# Editing a minibinder against an Aeromonas transcriptional regulator

The target is a transcriptional regulator from Aeromonas, possibly a single domain of it.

Target sequence: MQDVIDELNEMVRQAGSQAVASDLICQETGYSMPQSTISRLCRGEGKAGLICLTAYALRHALARRAVDDEVPPPDFP

Starting minibinder: SAARRRLLRRKIRELRPGLPIYEREIEELEEELEEAEEEEEEEIEEDLRILKQFTRYIRRLIAELEAA

Predicted complex (target, then binder):
Amino acid sequence: MQDVIDELNEMVRQAGSQAVASDLICQETGYSMPQSTISRLCRGEGKAGLICLTAYALRHALARRAVDDEVPPPDFP
Amino acid sequence: SAARRRLLRRKIRELRPGLPIYEREIEELEEELEEAEEEEEEEIEEDLRILKQFTRYIRRLIAELEAA
């Protein structure tokens, strides 16, 4: 369980802040997750499944952001 | 779109096995809410809302894949 908590913390750092992580999760899932909830989950204060789902959502959001930054504008009709 | 279907299958493969766990956690949180003090209620209710929304999201992914 601590491994997932550590991964979540690292991904929040990669996002830039808890505020950005909250925005990314909202954009990815359509669901609002407050910064205070992210902070609690980063400390392991929550159900294991909820922590795992949050980490999963952020991982996908970061992967999507990385792809968007690398994709050049399409140039053909 | 084949690429979208492949992405959905991957997500569902990783998420579906956890559904019984998430549903059990919802039940546990509902029980904890009944026994919670005022200071704990808002946090438990927020976690419940988020878990329920995540499971609804997973079920929508499954339905989308099956419709495609």
């Amino acid at each position: 369980m601590q491994d997932v908590i550590d991964e979540l913390n690292e991904m929040v750092r990669q996002a830039g802040s808890q505020a950005v992580a909250s925005d990314l999760i909202c954009q990815e899932t359509g669901y609002s997750m407050p910064q205070s909830t992210i902070s609690r989950l980063c400390r392991g204060e929550g159900k294991a499944g909820l922590i795992c789902l949050t980490a999963y959502a952020l991982r996908h959001a970061l992967a999507r952001r990385a792809v968007d930054d690398e994709v050049p504008p399409p140039d053909f009709p | 779109s084949a690429a979208r279907r492949r992405l959905l299958r991957r997500k569902i493969r990783e998420l579906r096995p956890g559904l019984p766990i998430y549903e059990r956690e919802i039940e546990e949180l509902e029980e904890e809410l009944e026994e919670a003090e005022e200071e704990e209620e808002e946090e438990i209710e927020e976690d419940l809302r988020i878990l329920k929304q995540f499971t609804r999201y997973i079920r929508r992914l499954i339905a989308e894949l099956e419709a495609a």

All structures and binding outcomes here are computed predictions, not measurements.

## Y22K

With the binder edit Y22K, predicted binding is far weaker. The original tyrosine, in the binder's first helix, lies against target G49 and L53, whereas the lysine candidate cannot be placed reliably on the target. A flat ring suits the surface left open by a glycine next to a leucine, and a flexible, charged chain probably covers it poorly. The starting sequence remains the working design.

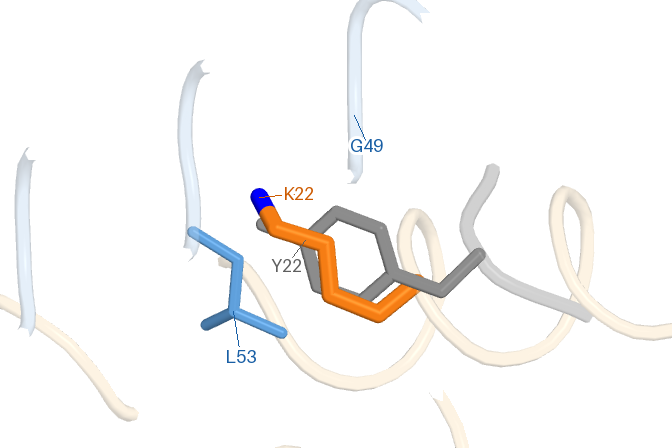
Y22K beside target G49 and L53, with the old side chain in gray, the new one in orange and target residues in blue. Only one of the repeated predictions is pictured each time, with dashes for its possible hydrogen bonds; the text follows the consensus of the predictions, so the two can differ.

## E25W

E25W also falls far behind in the prediction and is discarded. Binder E25 rests against target K47 and G49 and hydrogen bonds to the backbone of G49 and L50. With tryptophan, no dependable binding arrangement emerges. The likely cause is that a bulky indole cannot accept hydrogen bonds from backbone amides as a carboxylate does.

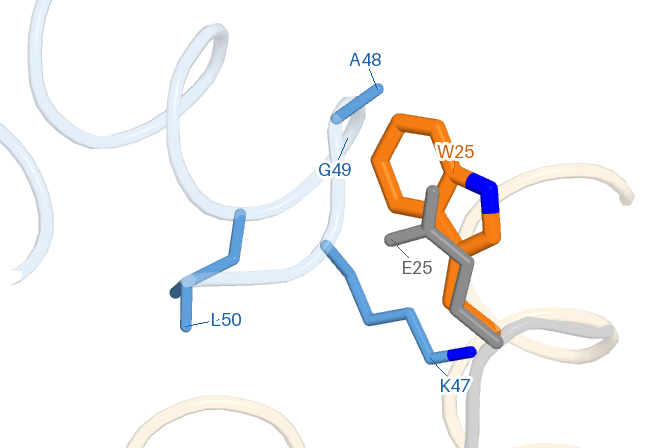
E25W, overlaid on the earlier design's pose, with target K47, A48, G49 and L50.

## Q53R

Q53R leaves predicted binding essentially unchanged and is not kept. In the binder's second helix, arginine lies against target Y31 just as glutamine does, suggesting that either chain can supply this contact. Elsewhere, binder E46 gains a hydrogen bond to target Y31, and binder F54 loses touch with target L50.

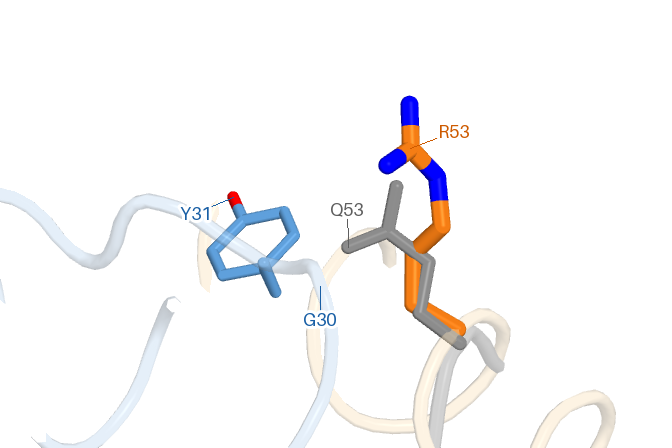
Q53R with target G30 and Y31.

## Y22R/E25K/D47H

Predicted affinity decreases sharply for Y22R/E25K/D47H, and the model finds no convincing complex. The edits remove the binder's ring over target G49 and L53, its carboxylate at the target backbone, and the salt bridge from binder D47 to target R40. They also shift charge toward positive near target K47 and R40, which may cause repulsion. No single edit can be blamed, and none is retained.

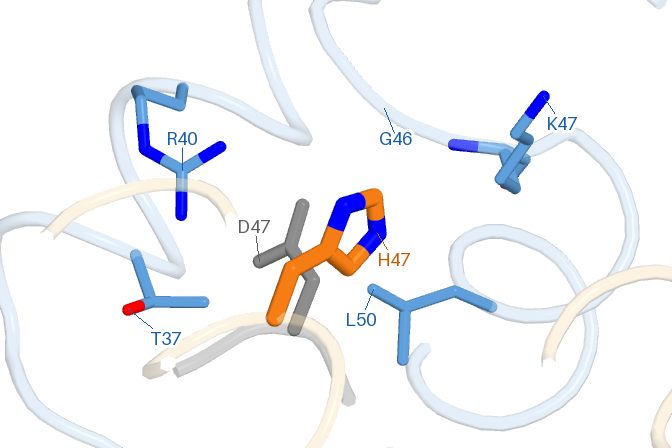
D47H, overlaid on the earlier design's pose, with target T37, R40, G46, K47 and L50.

## E32G

For E32G, predicted binding is about the same, so the working design stands. Glycine gives up the salt bridge from binder E32 to target K47, while binder R56 gains contact with target Y31 and binder Y57 with target T29. The bridge appears dispensable, perhaps because binder E28 also pairs with that lysine.

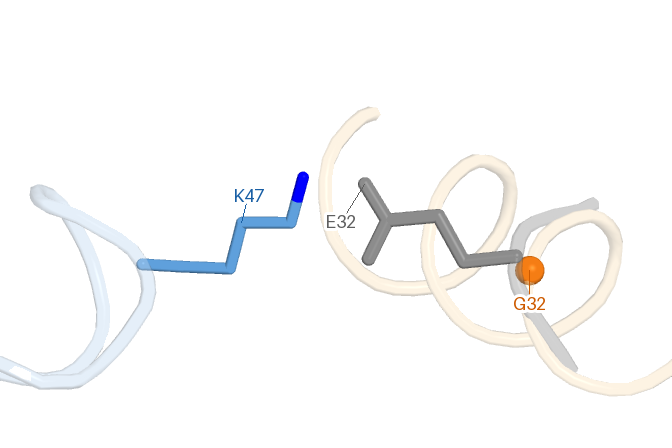
E32G with target K47.

## L7I/K11A/G18A

The candidate L7I/K11A/G18A comes out far behind in the prediction and is dropped. Alanine at binder position 11 still meets target H60 but loses the lysine's salt bridge to target E28. Binder I7 newly reaches H60, and position 18 stays clear of the target. Among other shifts, binder Y57 gains contacts with target E28 and T29, and binder E46 leaves target P34. The lost bridge may matter, as may a change in the binder's own shape on replacing glycine, but the edits are not separated.

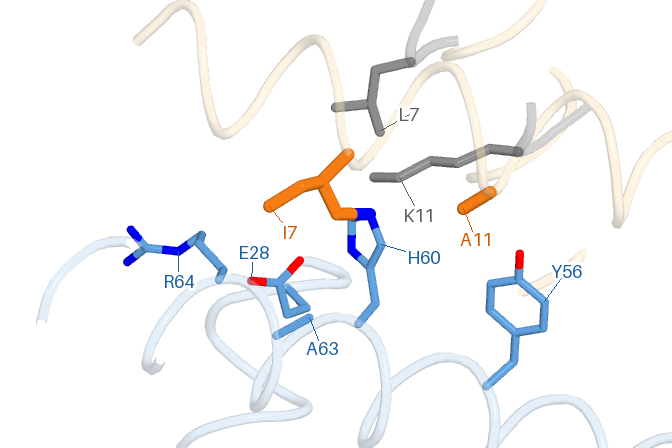
K11A and L7I with target E28, Y56, H60, A63 and R64.

## E14R

E14R makes no real difference to predicted affinity and is set aside. Binder E14 touches and hydrogen bonds to target Y56, while arginine makes no lasting contact. Binder Y57 meanwhile gains a hydrogen bond to target E28, and binder F54 trades target L50 for I25. Either the bond to Y56 contributes little or these shifts offset its loss.

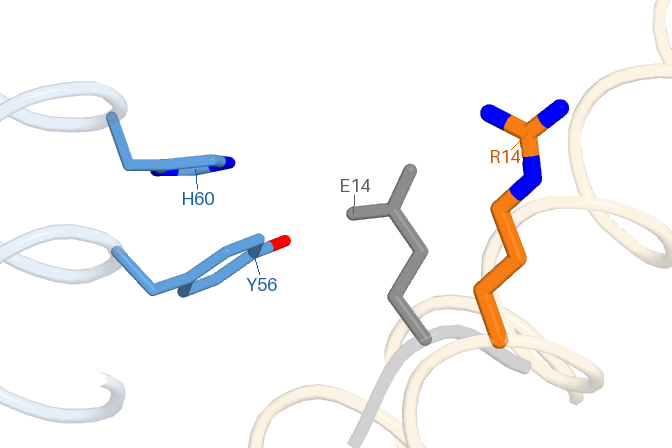
E14R with target Y56 and H60.

## E46Y

Predicted binding is reduced by E46Y, which is not adopted. Both side chains lie against target P34, so the ring gains no new partner. Binder F54 loses contact with target L50, but that also happens in candidates with unchanged predictions. The contacts do not explain the decline, although removing a negative charge near target R40 could contribute.

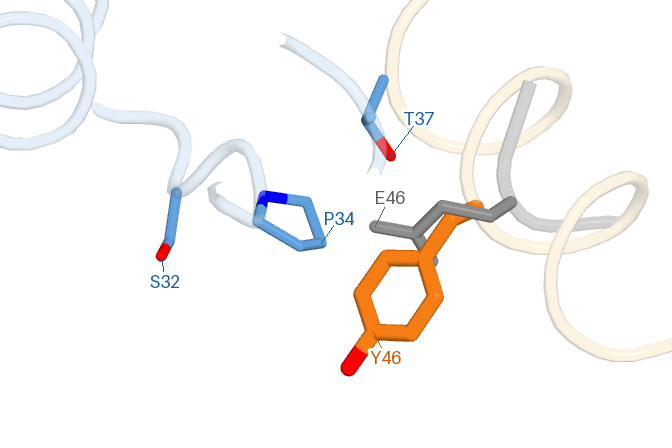
E46Y with target S32, P34 and T37.

## E43A/R56K/Y57W

E43A/R56K/Y57W comes out ahead in the prediction and becomes the working design. Binder Y57 touches only target Y31, whereas tryptophan spreads across target T29, Y31, Y56 and A57 and hydrogen bonds to the backbone of target E28. Binder A43 still meets target R40, and binder K56, like the arginine, only grazes target Y31.

Nearby, binder I58 gains target L53 and Y56, binder F54 exchanges target L50 for I25, and binder E14 lets go of target Y56. The indole, with its broad face and hydrogen bond donor, is a plausible source of the gain, but no candidate tests it alone.

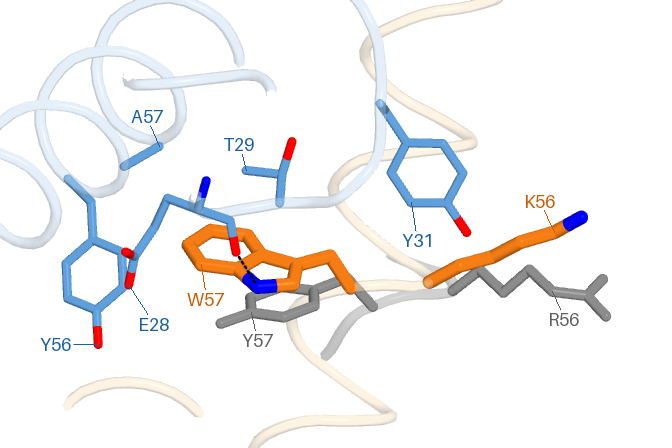
Y57W and R56K with target E28, T29, Y31, Y56 and A57.

## Y22K/E25W/R60L

With Y22K/E25W/R60L, predicted affinity drops steeply, and the binder's placement becomes uncertain. Leucine cannot reproduce the hydrogen bond from binder R60 to the backbone of target T29. However, each of the other edits causes a large predicted loss by itself in the starting design, so little can be inferred about R60L. The working design is unchanged.

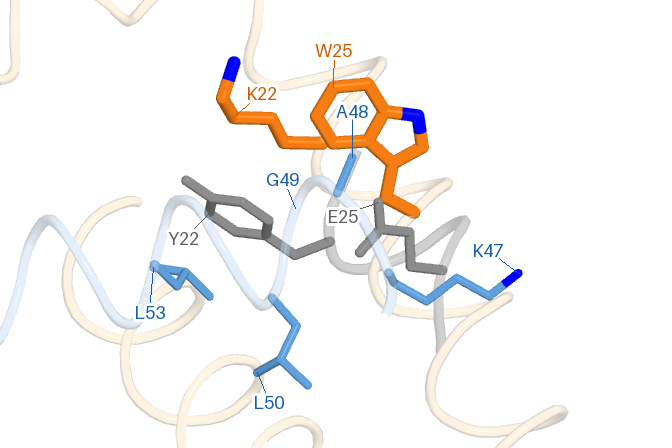
E25W and Y22K, overlaid on the earlier design's pose, with target K47, A48, G49, L50 and L53.

## Q53E

Predicted binding holds roughly level with Q53E, which is not carried forward. Glutamate keeps the contact with target Y31, although binder W57 loses its hydrogen bond to the backbone of target E28. Since both charges are tolerated at binder position 53, the contact probably relies on the side chain's carbon atoms more than on its tip.

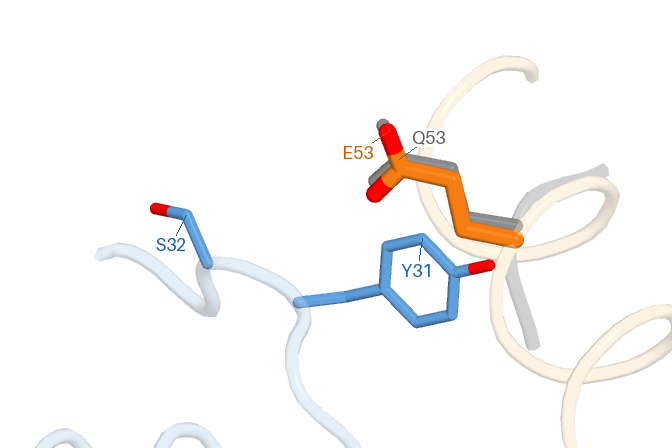
Q53E with target Y31 and S32.

## E32I

E32I neither gains nor loses appreciable ground in the prediction and is left out. Isoleucine only brushes target K47, where glutamate forms a salt bridge. This agrees with E32G and suggests that the pairing adds little.

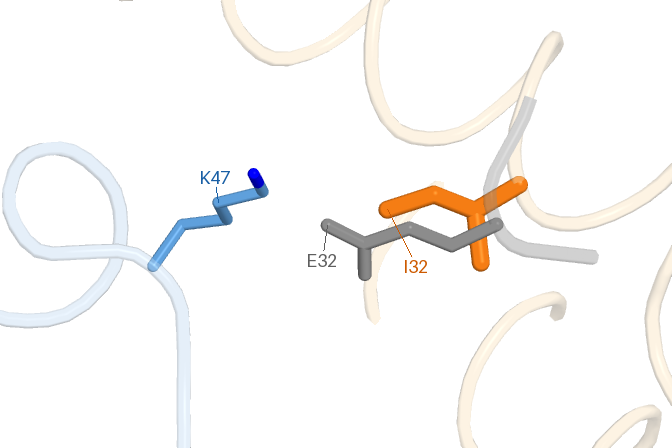
E32I with target K47.

## E25D/L29M/R60Q

Predicted binding is weaker for E25D/L29M/R60Q, and the edits are rejected. Aspartate keeps the charge at binder position 25 but is shorter by one carbon. It loses the backbone hydrogen bonds and only skims target G49. Binder M29 meets target K47 as leucine does, while binder Q60 loses the arginine's bond to the backbone of target T29. Reduced reach at either 25 or 60 could account for the result.

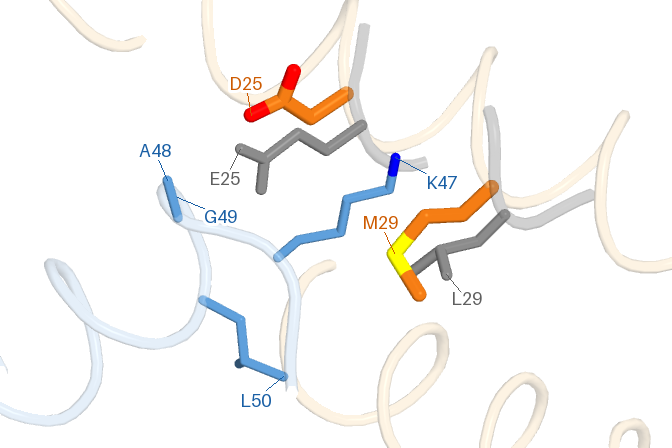
E25D and L29M with target K47, A48, G49 and L50.

## E25D/L29F/Q53N

E25D/L29F/Q53N lands far behind the working design in the prediction and is also discarded. Here binder D25 retains contact with target K47 and a hydrogen bond to the backbone of G49, but not the bond to L50. Binder F29 still meets target K47, and binder N53 still meets target Y31. The shortened acid is again a suspect, though these modest contact changes do not explain so large a loss.

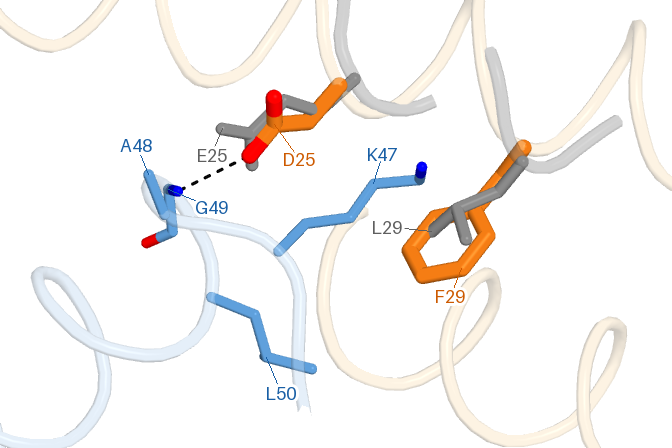
E25D and L29F with target K47, A48, G49 and L50.

## F54L

Predicted affinity increases with F54L, which joins the working design. Binder F54 touches target I25, T29, Y31, M33 and L53. Leucine keeps only T29 and L53, while binder I50 gains target P34. The smaller hydrophobic side chain may let the second helix settle more comfortably, possibly because W57 already occupies the neighbouring surface. A residue can evidently touch less of the target and still improve the prediction.

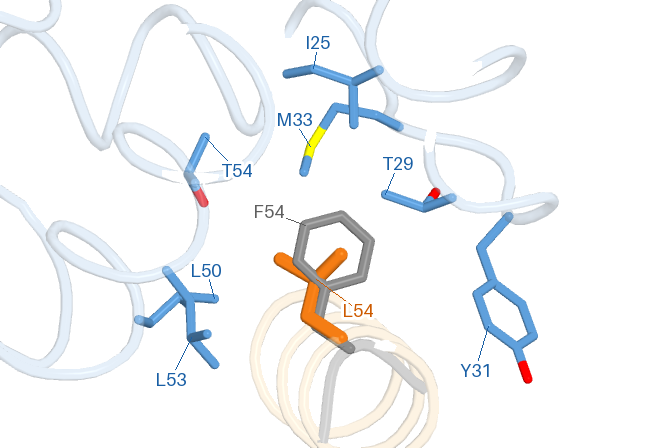
F54L with target I25, T29, Y31, M33, L50, L53 and T54.

## E14Y

Predicted binding is much the same with E14Y, so the edit is not taken up. In this background, neither glutamate nor tyrosine at binder position 14 makes a sustained contact with the target, and the added ring appears to have nothing to engage.

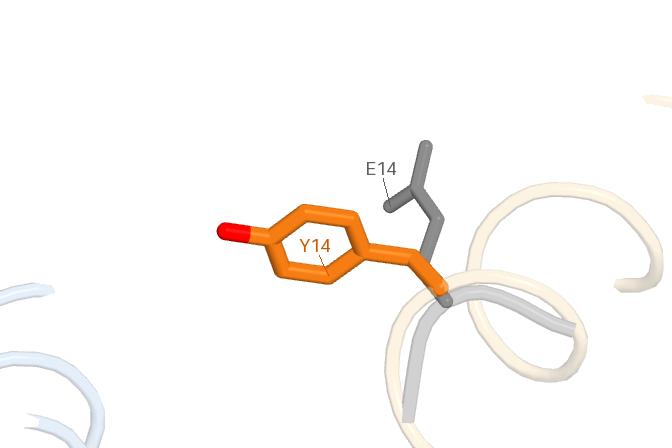
E14Y, with no target residue near enough to be drawn.

## Y22E/A43S/D47G

Y22E/A43S/D47G greatly reduces predicted binding and yields no trustworthy complex, so it is not kept. Binder Y22 is replaced by a charge where it covers target G49 and L53. Binder D47, which pairs with target R40 and touches L50, becomes a glycine that may also loosen the helix. Binder A43 has only slight contact with R40 to lose. The result fits the earlier losses at position 22 without isolating any edit.

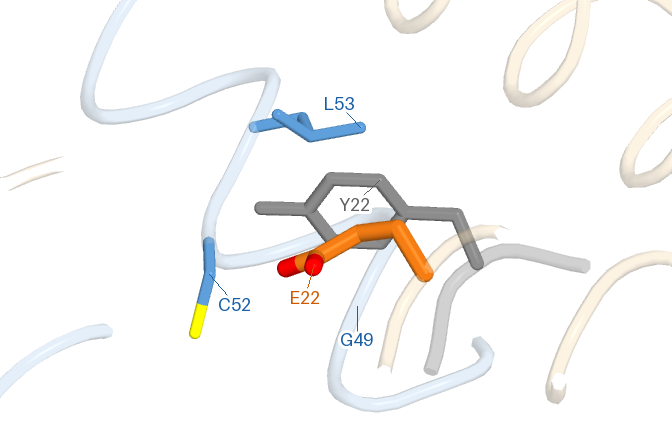
Y22E, overlaid on the earlier design's pose, with target G49, C52 and L53.

## The final design

The best design carries E43A/F54L/R56K/Y57W. Its predicted binding is far stronger than that of the starting minibinder, and its interface is modelled with confidence.

Final sequence: SAARRRLLRRKIRELRPGLPIYEREIEELEEELEEAEEEEEEAIEEDLRILKQLTKWIRRLIAELEAA

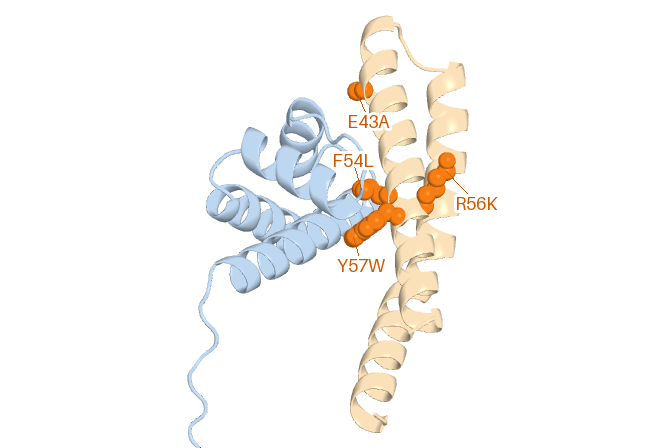
The final complex, with the target in pale blue, the binder in pale orange and side chains that differ from the start as orange spheres.

## What the target wants from a binder

On the binder's first helix, the predictions favor tyrosine at 22, covering target G49 and L53, and glutamate at 25, long enough to hydrogen bond to the backbone of target G49 and L50. Every candidate that changes either comes out behind, although only Y22K and E25W are tested alone.

On the second helix, they favor a hydrophobic face with well-matched side chains. Leucine is preferred to phenylalanine at binder position 54, against target T29 and L53, when tryptophan at 57 lies across target T29, Y56 and A57. Binder I50, L51 and I58 extend this face over target M33, P34, L50, L53 and Y56, though they are never varied.

Polar residues border it. In the final model, binder E46 and D47 both pair with target R40, and binder R60 hydrogen bonds to target Y31 and the backbone of T29. The case for keeping E46 rests on a single edit, while that for D47 and R60 comes from combined edits and is less certain. Binder positions 14, 32 and 53 tolerate the single edits tried, with no predicted gain.

The predictions argue against a charged residue at binder position 22, a bulky or shortened one at 25, and tyrosine at 46. They also counsel caution in removing the acids that face target R40.